# Fitting a two-helix minibinder to fibroblast growth factor 1

A binder for this site on fibroblast growth factor 1, from Tenebrionidae, faces a mixed chemical problem. Acidic and basic side chains lie among exposed nonpolar groups and loops with accessible backbone. The binder must cover the nonpolar surface while giving partners to the polar groups it takes away from water.

The target sequence, which may be one domain of the protein, is: MHGNAEWHGNQMQLYSETRYNLTIRGNGEVLGTQDSADSDSKLELTSAGDVSIVRIRGLESQLYLCFDPEGNLYGEADPDAEATVFEEHFQGSYTGFRSKAYPDWYVGIKKSGLAKNGKRTRWGQKAVKFLPRKRNFCS

The starting design, 66 residues long, is: QRELERRLAELNRRLEEARDRVRAAKKTATDPASERTVRELVVVYVGLRREVMAQREIVIEAIERQ

Backbone model:
């Protein structure tokens, strides 16, 4: 009972230290954008059963941020897929998102704007550091 | 800007502490009183999360002015 109201969804953009907002495109591609109005960068973080445990959904695409077994980030339609669950981690003023299914992998956007393969991530890298920006998305 | 980032980092540490208190309390919650304690700790966590989000906006605005 008591765990059911631990955390409620928040609409936000995930702004990387590499200076991109994370996007989940309708075709399932995950990458960074420098267009602050990009509709695919409008995300909702929802509780996945505990405080600081989240799923990340593109509001426009309705896809969930997910890792495949090869370490690629992609947009997943099934919200119950195991690799859609992340834990929020903090280092200084930044937030990172660690995969629960693949605990050595972090969500990352490279300086190029491309998603970083999870197998190439480690905590402390610039690419895996985000400032979640609370936004009030109006249509 | 260093001061704004230090404040955000401190708020993040407090948020982690609050998370850990919620998780610990949930492990031992077996009756209505202990369940009330969990709910109270979740309220504290949610309040800190709002403070963190507000401070993030200040930090981002400072970064964008550079």
């Amino acid at each position: 009972m008591h765990g059911n109201a631990e955390w409620h969804g928040n609409q936000m953009q995930l702004y990387s230290e590499t200076r991109y907002n994370l996007t989940i495109r309708g075709n399932g591609e995950v990458l960074g954008t420098q267009d602050s109005a990009d509709s695919d960068s409008k995300l909702e973080l929802t509780s996945a059963g505990d405080v600081s445990i989240v799923r990340i959904r593109g509001l426009e695409s309705q896809l969930y941020l997910c890792f495949d077994p090869e370490g690629n980030l992609y947009g997943e339609a099934d919200p119950d897929a195991e690799a859609t669950v992340f834990e929020e981690h903090f280092q200084g003023s930044y937030t990172g998102f660690r995969s629960k299914a693949y605990p050595d992998w972090y969500v990352g956007i490279k300086k190029s704007g491309l998603a970083k393969n999870g197998k190439r991530t480690r905590w402390g890298q610039k690419a895996v550091k985000f400032l979640p920006r609370k936004r009030n998305f109006c249509s | 800007q260093r001061e704004l980032e230090r404040r955000l980092a401190e708020l993040n540490r407090r948020l982690e502490e609050a998370r850990d208190r919620v998780r610990a309390a949930k492990k031992t919650a077996t009756d209505p009183a202990s369940e009330r304690t969990v709910r109270e700790l979740v309220v504290v966590y949610v309040g800190l999360r709002r403070e963190v989000m507000a401070q993030r906006e200040i930090v981002i605005e400072a970064i964008e002015r550079q």

Every structure and binding outcome here comes from prediction, and nothing has been measured.

At the start, binder helix 1 runs from target Gly92 and Ser93, across Phe90, to Val51 and the acidic Asp50 and Glu87. Helix 2 reaches from target Val51 past Met12 to the strand spanning Leu131 to Lys134. Each trial makes substitutions in the binder and is compared with the running best, which changes only when a trial improves on it.

## The acidic patch and the helix faces

Trial 1 makes R19L, which is disfavored by the calculation. Binder Arg19, in helix 1, lies against target Val51 and Ser52 and forms a salt bridge with Glu87. Leucine keeps the packing but cannot pair with a carboxylate, and binder Arg23 and Tyr45 also lose their hydrogen bonds to the target backbone. Nonpolar bulk alone seems insufficient here.

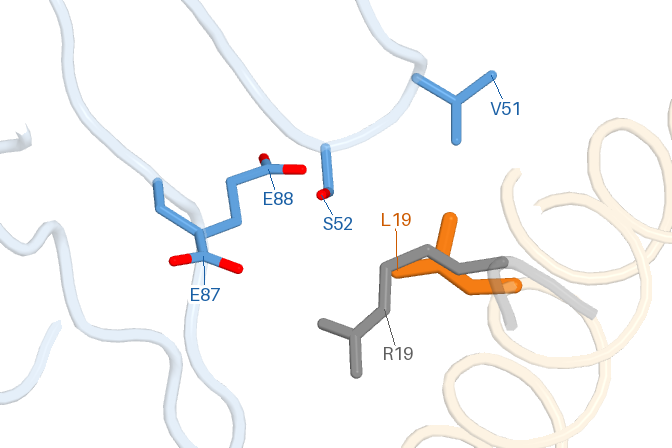
R19L beside target Val51, Ser52, Glu87 and Glu88, with the old side chain gray, the new one orange and target residues blue, as in all the close-ups. Only one of the repeated predictions is pictured each time, with dashes for its possible hydrogen bonds; the text follows the consensus of the predictions, so the two can differ.

Trial 2 combines R49Y and M53L in helix 2, and the calculation favors the pair. Tyr49 gives up the arginine's salt bridge with target Glu88 and rests against Met12. Leu53 retains the methionine's contact with target Lys134 but leaves Met12. An aromatic ring may cover this surface better than a flexible charged chain, though neither substitution can be credited separately. Both are carried forward.

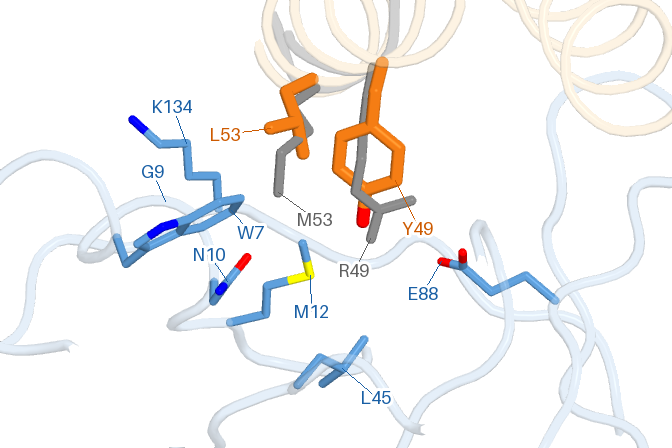
R49Y and M53L near target Trp7, Met12, Leu45, Glu88 and Lys134.

Trial 3 pairs A9Q with E64D and is disfavored. In helix 1, Gln9 meets target Gly92 just as alanine does. At the far end of helix 2, Asp64 only grazes target Arg133, with which Glu64 forms a salt bridge. Aspartate has the same charge but is a methylene shorter, so lost reach is a plausible cause.

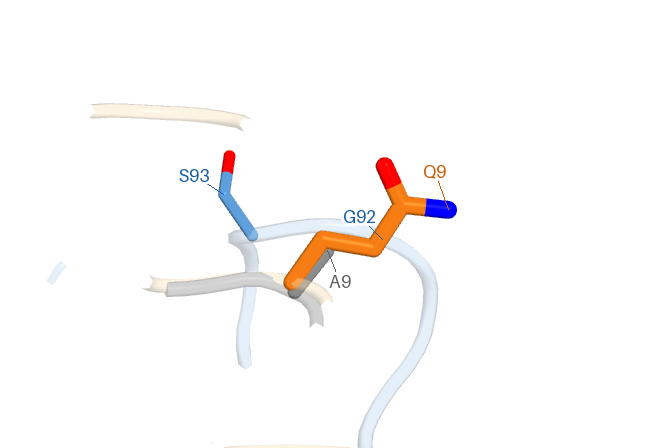
A9Q next to target Gly92 and Ser93.

Trial 4, E16A with V46N, is favored by the calculation. Ala16 in helix 1 withdraws most of the glutamate's contact with target Phe90. In helix 2, where valine has no lasting contact, Asn46 reaches target Gly3 and hydrogen-bonds to its backbone. Binder Tyr49 also settles against target Glu88. The gain could come from the new polar contact or from taking a carboxylate off an aromatic surface. Both substitutions join the running best.

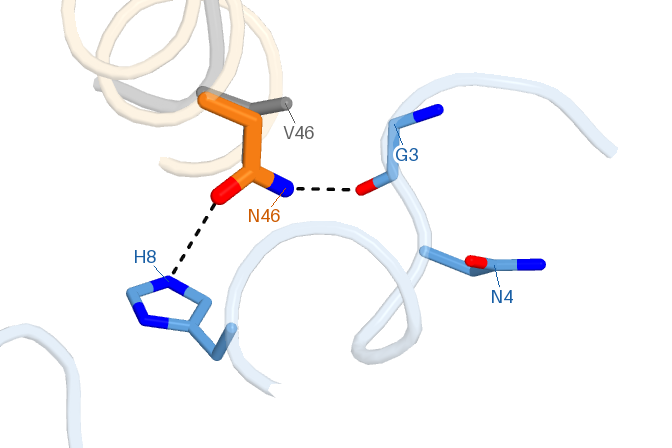
V46N with target Gly3, Asn4 and His8.

## Charged side chains along the interface

Trial 5 introduces A16R and E57R, and the calculation strongly disfavors them. Arg16 gains a hydrogen bond to the backbone of target Phe90, but binder Asn12 loses its contacts with Phe90 and the Ser93 backbone. In helix 2, Glu57 forms a salt bridge with target Arg133, whereas Arg57 finds no stable partner. Placing a positive charge beside the target's Arg133, Lys134 and Arg135 is probably costly, although the disturbance of helix 1 may contribute.

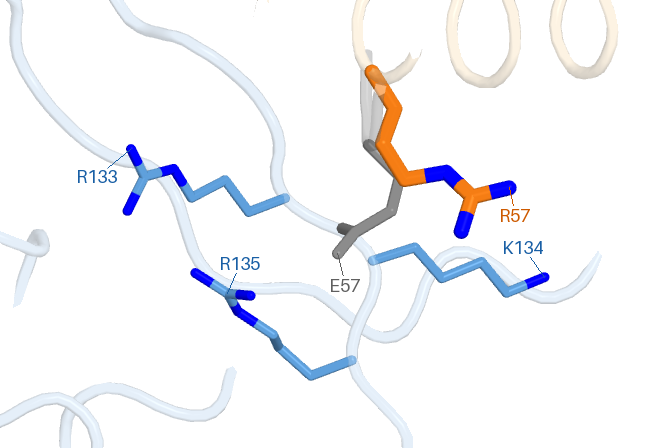
E57R beside target Arg133, Lys134 and Arg135.

Trial 6, E57W with I63W, is also strongly disfavored. Trp57 trades the salt bridge for packing against target Lys134 and Arg135. Trp63, near the end of helix 2, lies against target Tyr94 and Leu131, where isoleucine only brushes Tyr15, Arg19 and Leu131. Meanwhile binder Asn12 loses its bond to target Ser93, and binder Tyr49 leaves target Met12. The large rings add contact but may unsettle the fit elsewhere.

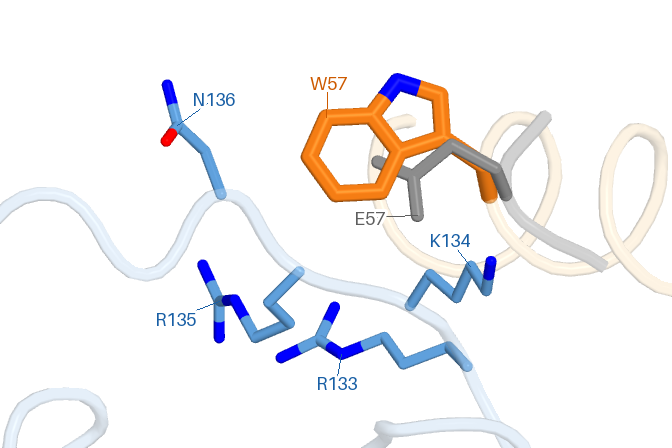
E57W with target Arg133, Lys134, Arg135 and Asn136.

Trial 7 makes R19E alone, a charge reversal that the calculation disfavors by a wide margin. In the running best, binder Arg19 covers target Val51 and Ser52, though it no longer shows the Glu87 salt bridge. With glutamate the whole binder shifts: Glu19 lands against target Trp7, and binder Asn12 and Leu15 leave target Phe90. Together with the leucine result, this suggests that position 19 benefits from a positive charge near the acidic patch, even without a persistent ion pair.

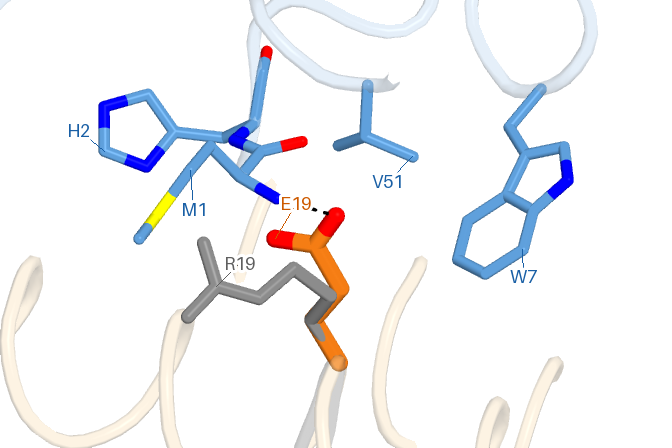
R19E with target Met1, His2, Trp7 and Val51, the old binder laid onto the new pose.

In trial 8, R23F and R50E leave the outcome about unchanged. Phe23 in helix 1 lies against target Asp50 and Val51, giving up the arginine's salt bridges with Asp50 and Glu87 and its hydrogen bond to the Val51 backbone. In helix 2, Glu50 replaces a faint contact with target His2 by a salt bridge with Lys134. A gain may offset a loss, or both substitutions may matter little. Neither is kept.

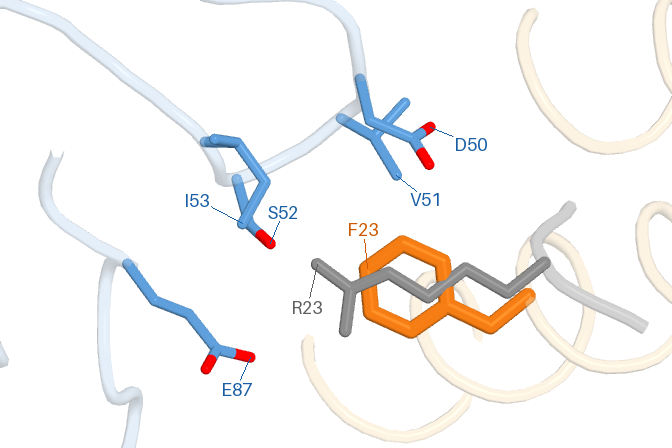
R23F against target Asp50, Val51, Ser52 and Glu87.

Trial 9 combines K26E with E64D and is disfavored by the calculation. Binder Lys26, late in helix 1, pairs with target Asp50, so glutamate replaces an attraction with neighboring negative charges. Asp64 again falls short of a salt bridge with target Arg133. Either defect could account for the result.

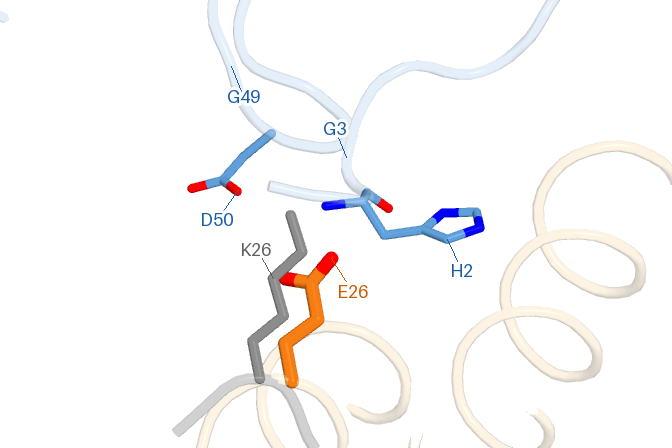
K26E near target Gly49 and Asp50.

Trial 10 tests E57Q by itself, and it is strongly disfavored. Glutamine is close to glutamate in size but has no charge. It makes only glancing contact with target Arg133 and Lys134, and the salt bridge disappears, as does the distant hydrogen bond from binder Asn12 to the target Ser93 backbone. In this design, the charge at position 57 appears to matter.

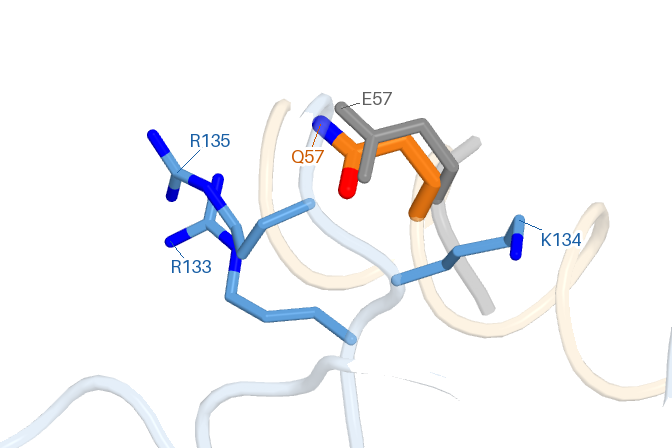
E57Q beside target Arg133, Lys134 and Arg135.

## The Ser93 loop and the basic strand

In trial 11, the calculation favors E5R. Glu5, near the beginning of helix 1, scarcely reaches target Ser93, while the longer arginine hydrogen-bonds to both Ser93 and Tyr94. Binder Asn12 switches its backbone partner from target Ser93 to Tyr94, and binder Ala16 closes against target Phe90. A long hydrogen-bond donor seems to secure this end of the helix, and Arg5 is carried forward.

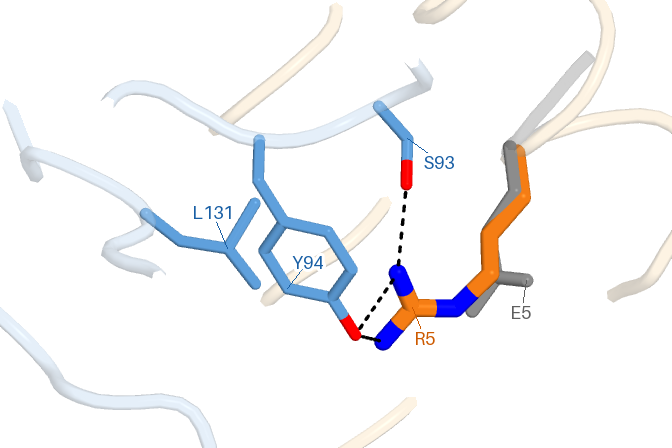
E5R with target Ser93, Tyr94 and Leu131.

Trial 12, E57Q with I60V, is disfavored. Glu57 at this stage pairs with both target Arg133 and Arg135, and glutamine forfeits those salt bridges. Val60 in helix 2 keeps the isoleucine's contacts with target Leu131 and Arg133, while binder Asn12 loses its bond to target Tyr94. The earlier glutamine result makes position 57 the likelier cause, leaving the effect of valine uncertain.

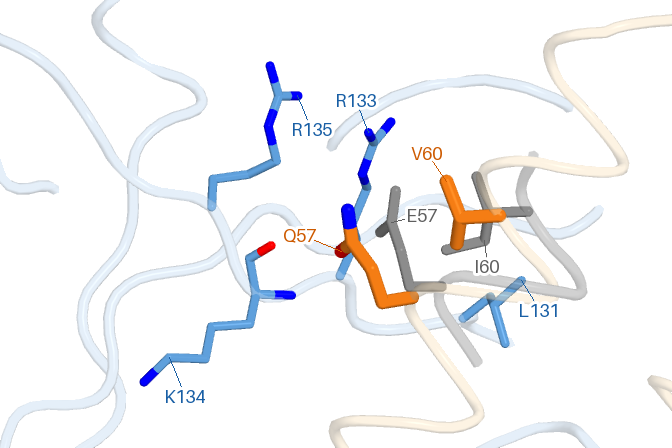
I60V and E57Q along target Leu131, Arg133, Lys134 and Arg135.

Trial 13 makes E57G and E64L, which the calculation strongly disfavors. Gly57 has no steady contact with the target, and Leu64 exchanges its salt bridge for packing against target Tyr15. Target Arg133 thus loses both acidic partners at once, which the new nonpolar contact apparently cannot repay. Binder Arg5 also lets go of target Tyr94.

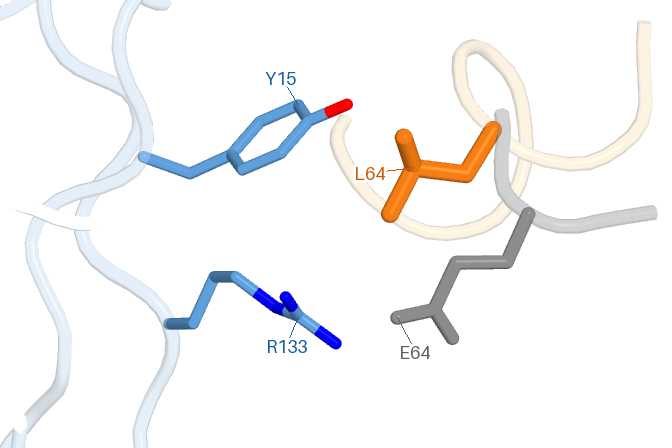
E64L with target Tyr15 and Arg133.

Trial 14 brings V43A and R56S into helix 2 and is favored by the calculation. Position 43 has no lasting target contact with either side chain. Arg56 hydrogen-bonds to target Thr95 and lies across Leu131 and Pro132, whereas the small Ser56 touches Pro132 and bonds to its backbone. Binder Leu53 gains contact with target Met12 and Pro132 as binder Tyr49 leaves Met12, and binder Tyr45 reaches target Phe90. Serine may let the helix sit closer, but an indirect effect of Ala43 cannot be excluded. Both enter the running best.

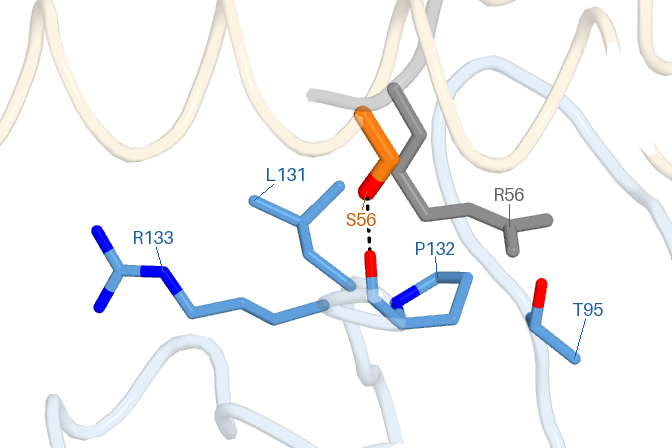
R56S near target Thr95, Leu131, Pro132 and Arg133.

## Around target Val51, Leu131 and Arg133

Trial 15, R23Y with E57G, is neither favored nor disfavored. Tyr23 loses the salt bridges with target Asp50 and Glu87, but covers Asp50 and Val51 and preserves the hydrogen bonds to Ser52 and the Val51 backbone. Gly57 gives up its salt bridge and only skims target Pro132 and Arg133. Tyrosine's packing and polar contacts may stand in for arginine's charge. The running best is retained.

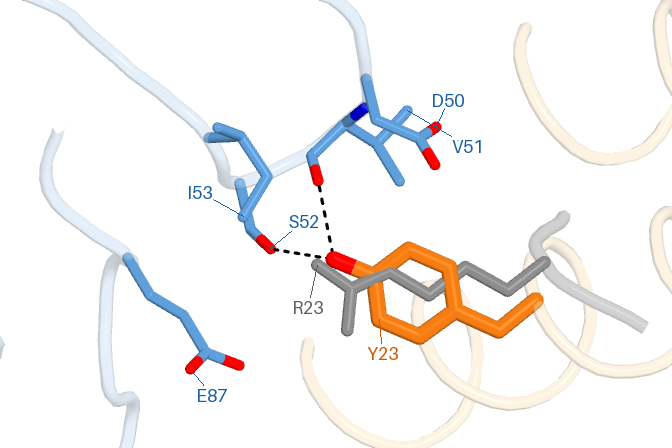
R23Y against target Asp50, Val51, Ser52 and Glu87.

With R5W and A16I in trial 16, the calculation shows little preference. Trp5 replaces the arginine's hydrogen bonding with packing against target Ser93, Tyr94 and Leu131, plus a backbone hydrogen bond to Ser93. Ile16 makes fuller contact with target Phe90 than alanine does, but binder Tyr45 loses that ring. The contacts seem to be exchanged without net gain, and the pair is set aside.

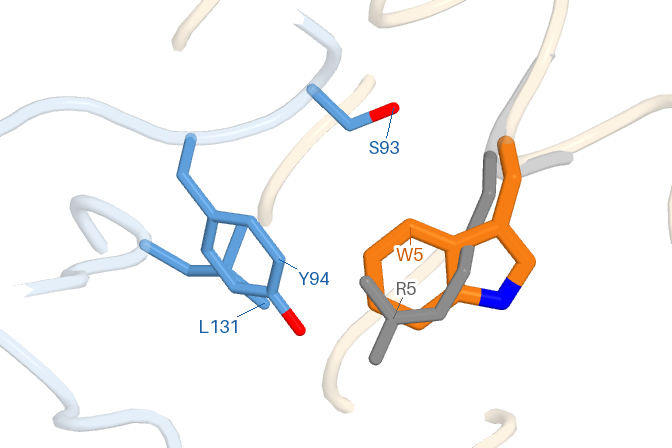
R5W beside target Ser93, Tyr94 and Leu131.

Trial 17 makes I63V, to which the calculation is essentially indifferent. Isoleucine only brushes target Tyr15, Arg19 and Leu131, and valine keeps the light contacts with Tyr15 and Arg19. One methyl group probably matters little at this edge, and Ile63 stays.

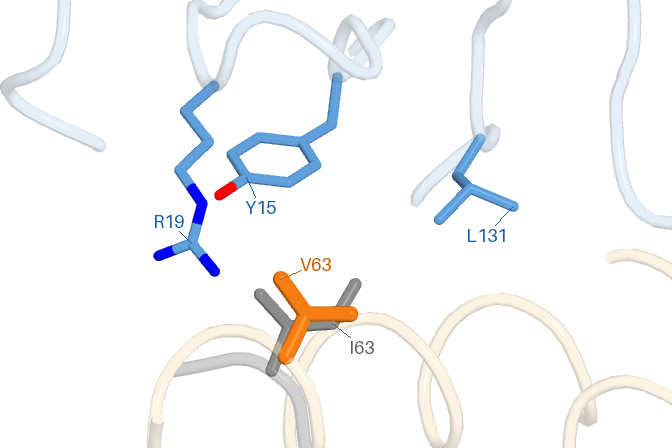
I63V near target Tyr15, Arg19 and Leu131.

Trial 18 isolates E57G, and the outcome is about level with the running best. Glycine removes the packing and salt bridge with target Arg133, yet carries no clear penalty, in contrast to glutamine in trial 10. The local contacts do not explain the difference. Arg5, Ala43 and Ser56 have since entered the binder and may make the salt bridge less necessary, or glycine may simply be easier to accommodate. Glu57 is retained.

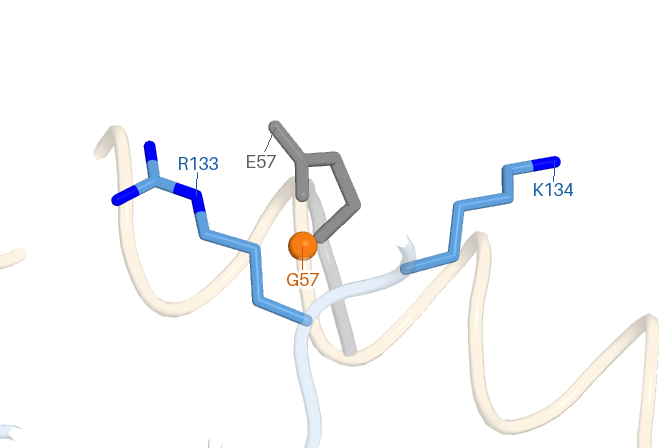
E57G beside target Arg133 and Lys134.

Trial 19 combines Y45F and E57P, again with no clear preference from the calculation. Phe45 in helix 2 loses the hydroxyl's hydrogen bond to the target Ser52 backbone, but its ring still covers Val51 and Phe90. Pro57 touches target Arg133 without a salt bridge, and proline's usual strain on a helix does not show in the outcome. The ring at position 45 appears more important than its hydroxyl. Neither substitution is adopted.

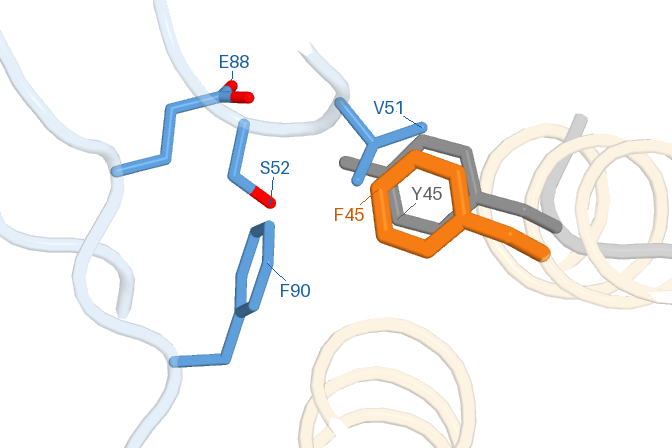
Y45F with target Val51, Ser52, Glu88 and Phe90.

## The complete interface

The best design overall comes from trial 14 and carries E5R, E16A, V43A, V46N, R49Y, M53L and R56S. The calculation favors it greatly over the start and predicts its interface with confidence.

Its sequence is: QRELRRRLAELNRRLAEARDRVRAAKKTATDPASERTVRELVAVYNGLYREVLAQSEIVIEAIERQ

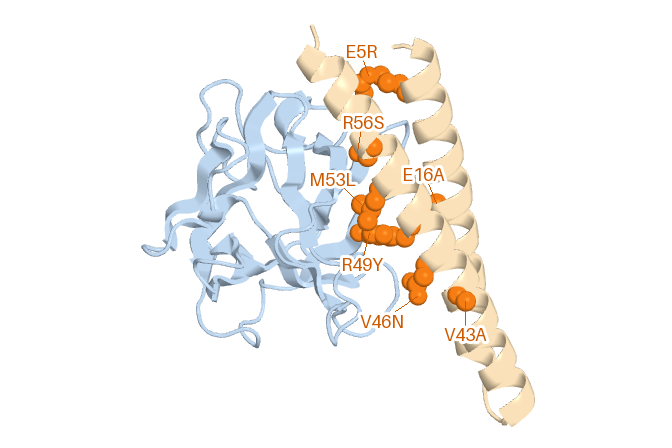
The whole final complex, with the target pale blue, the binder pale orange and the side chains that differ from the start as orange spheres.

## What this target wants from a binder

The predictions favor a largely nonpolar center. Binder Leu15, Val22, Tyr45 and Tyr49 cover target Val51 and Phe90, while binder Leu53 and Ile60 meet target Met12 and the Leu131 to Lys134 strand. Small side chains at binder positions 16 and 56 belong to favored pairs, with Ser56 bonding to the target backbone. Asn46 arrives alongside Ala16, but its contact does not persist in the final model. At the target's Ser93 loop, the predictions favor arginine over glutamate at binder position 5, next to the backbone hydrogen bonds made by binder Asn12.

Around this center, the predictions favor complementary charge. Binder Arg19 is best kept near the acidic patch, with Lys26 facing target Asp50, while position 23 accepts an aromatic ring in the pairs tried. Target Arg133 is best served by glutamate at binder position 64, although that position is never changed alone. Glu57 matters in earlier designs but can give way to glycine in the final one.

The predictions argue against acidic side chains at binder positions 19 and 26, shortening Glu64, and removing both acidic partners of target Arg133 together. They also disfavor designs with glutamine or arginine at position 57, or with tryptophans at both 57 and 63.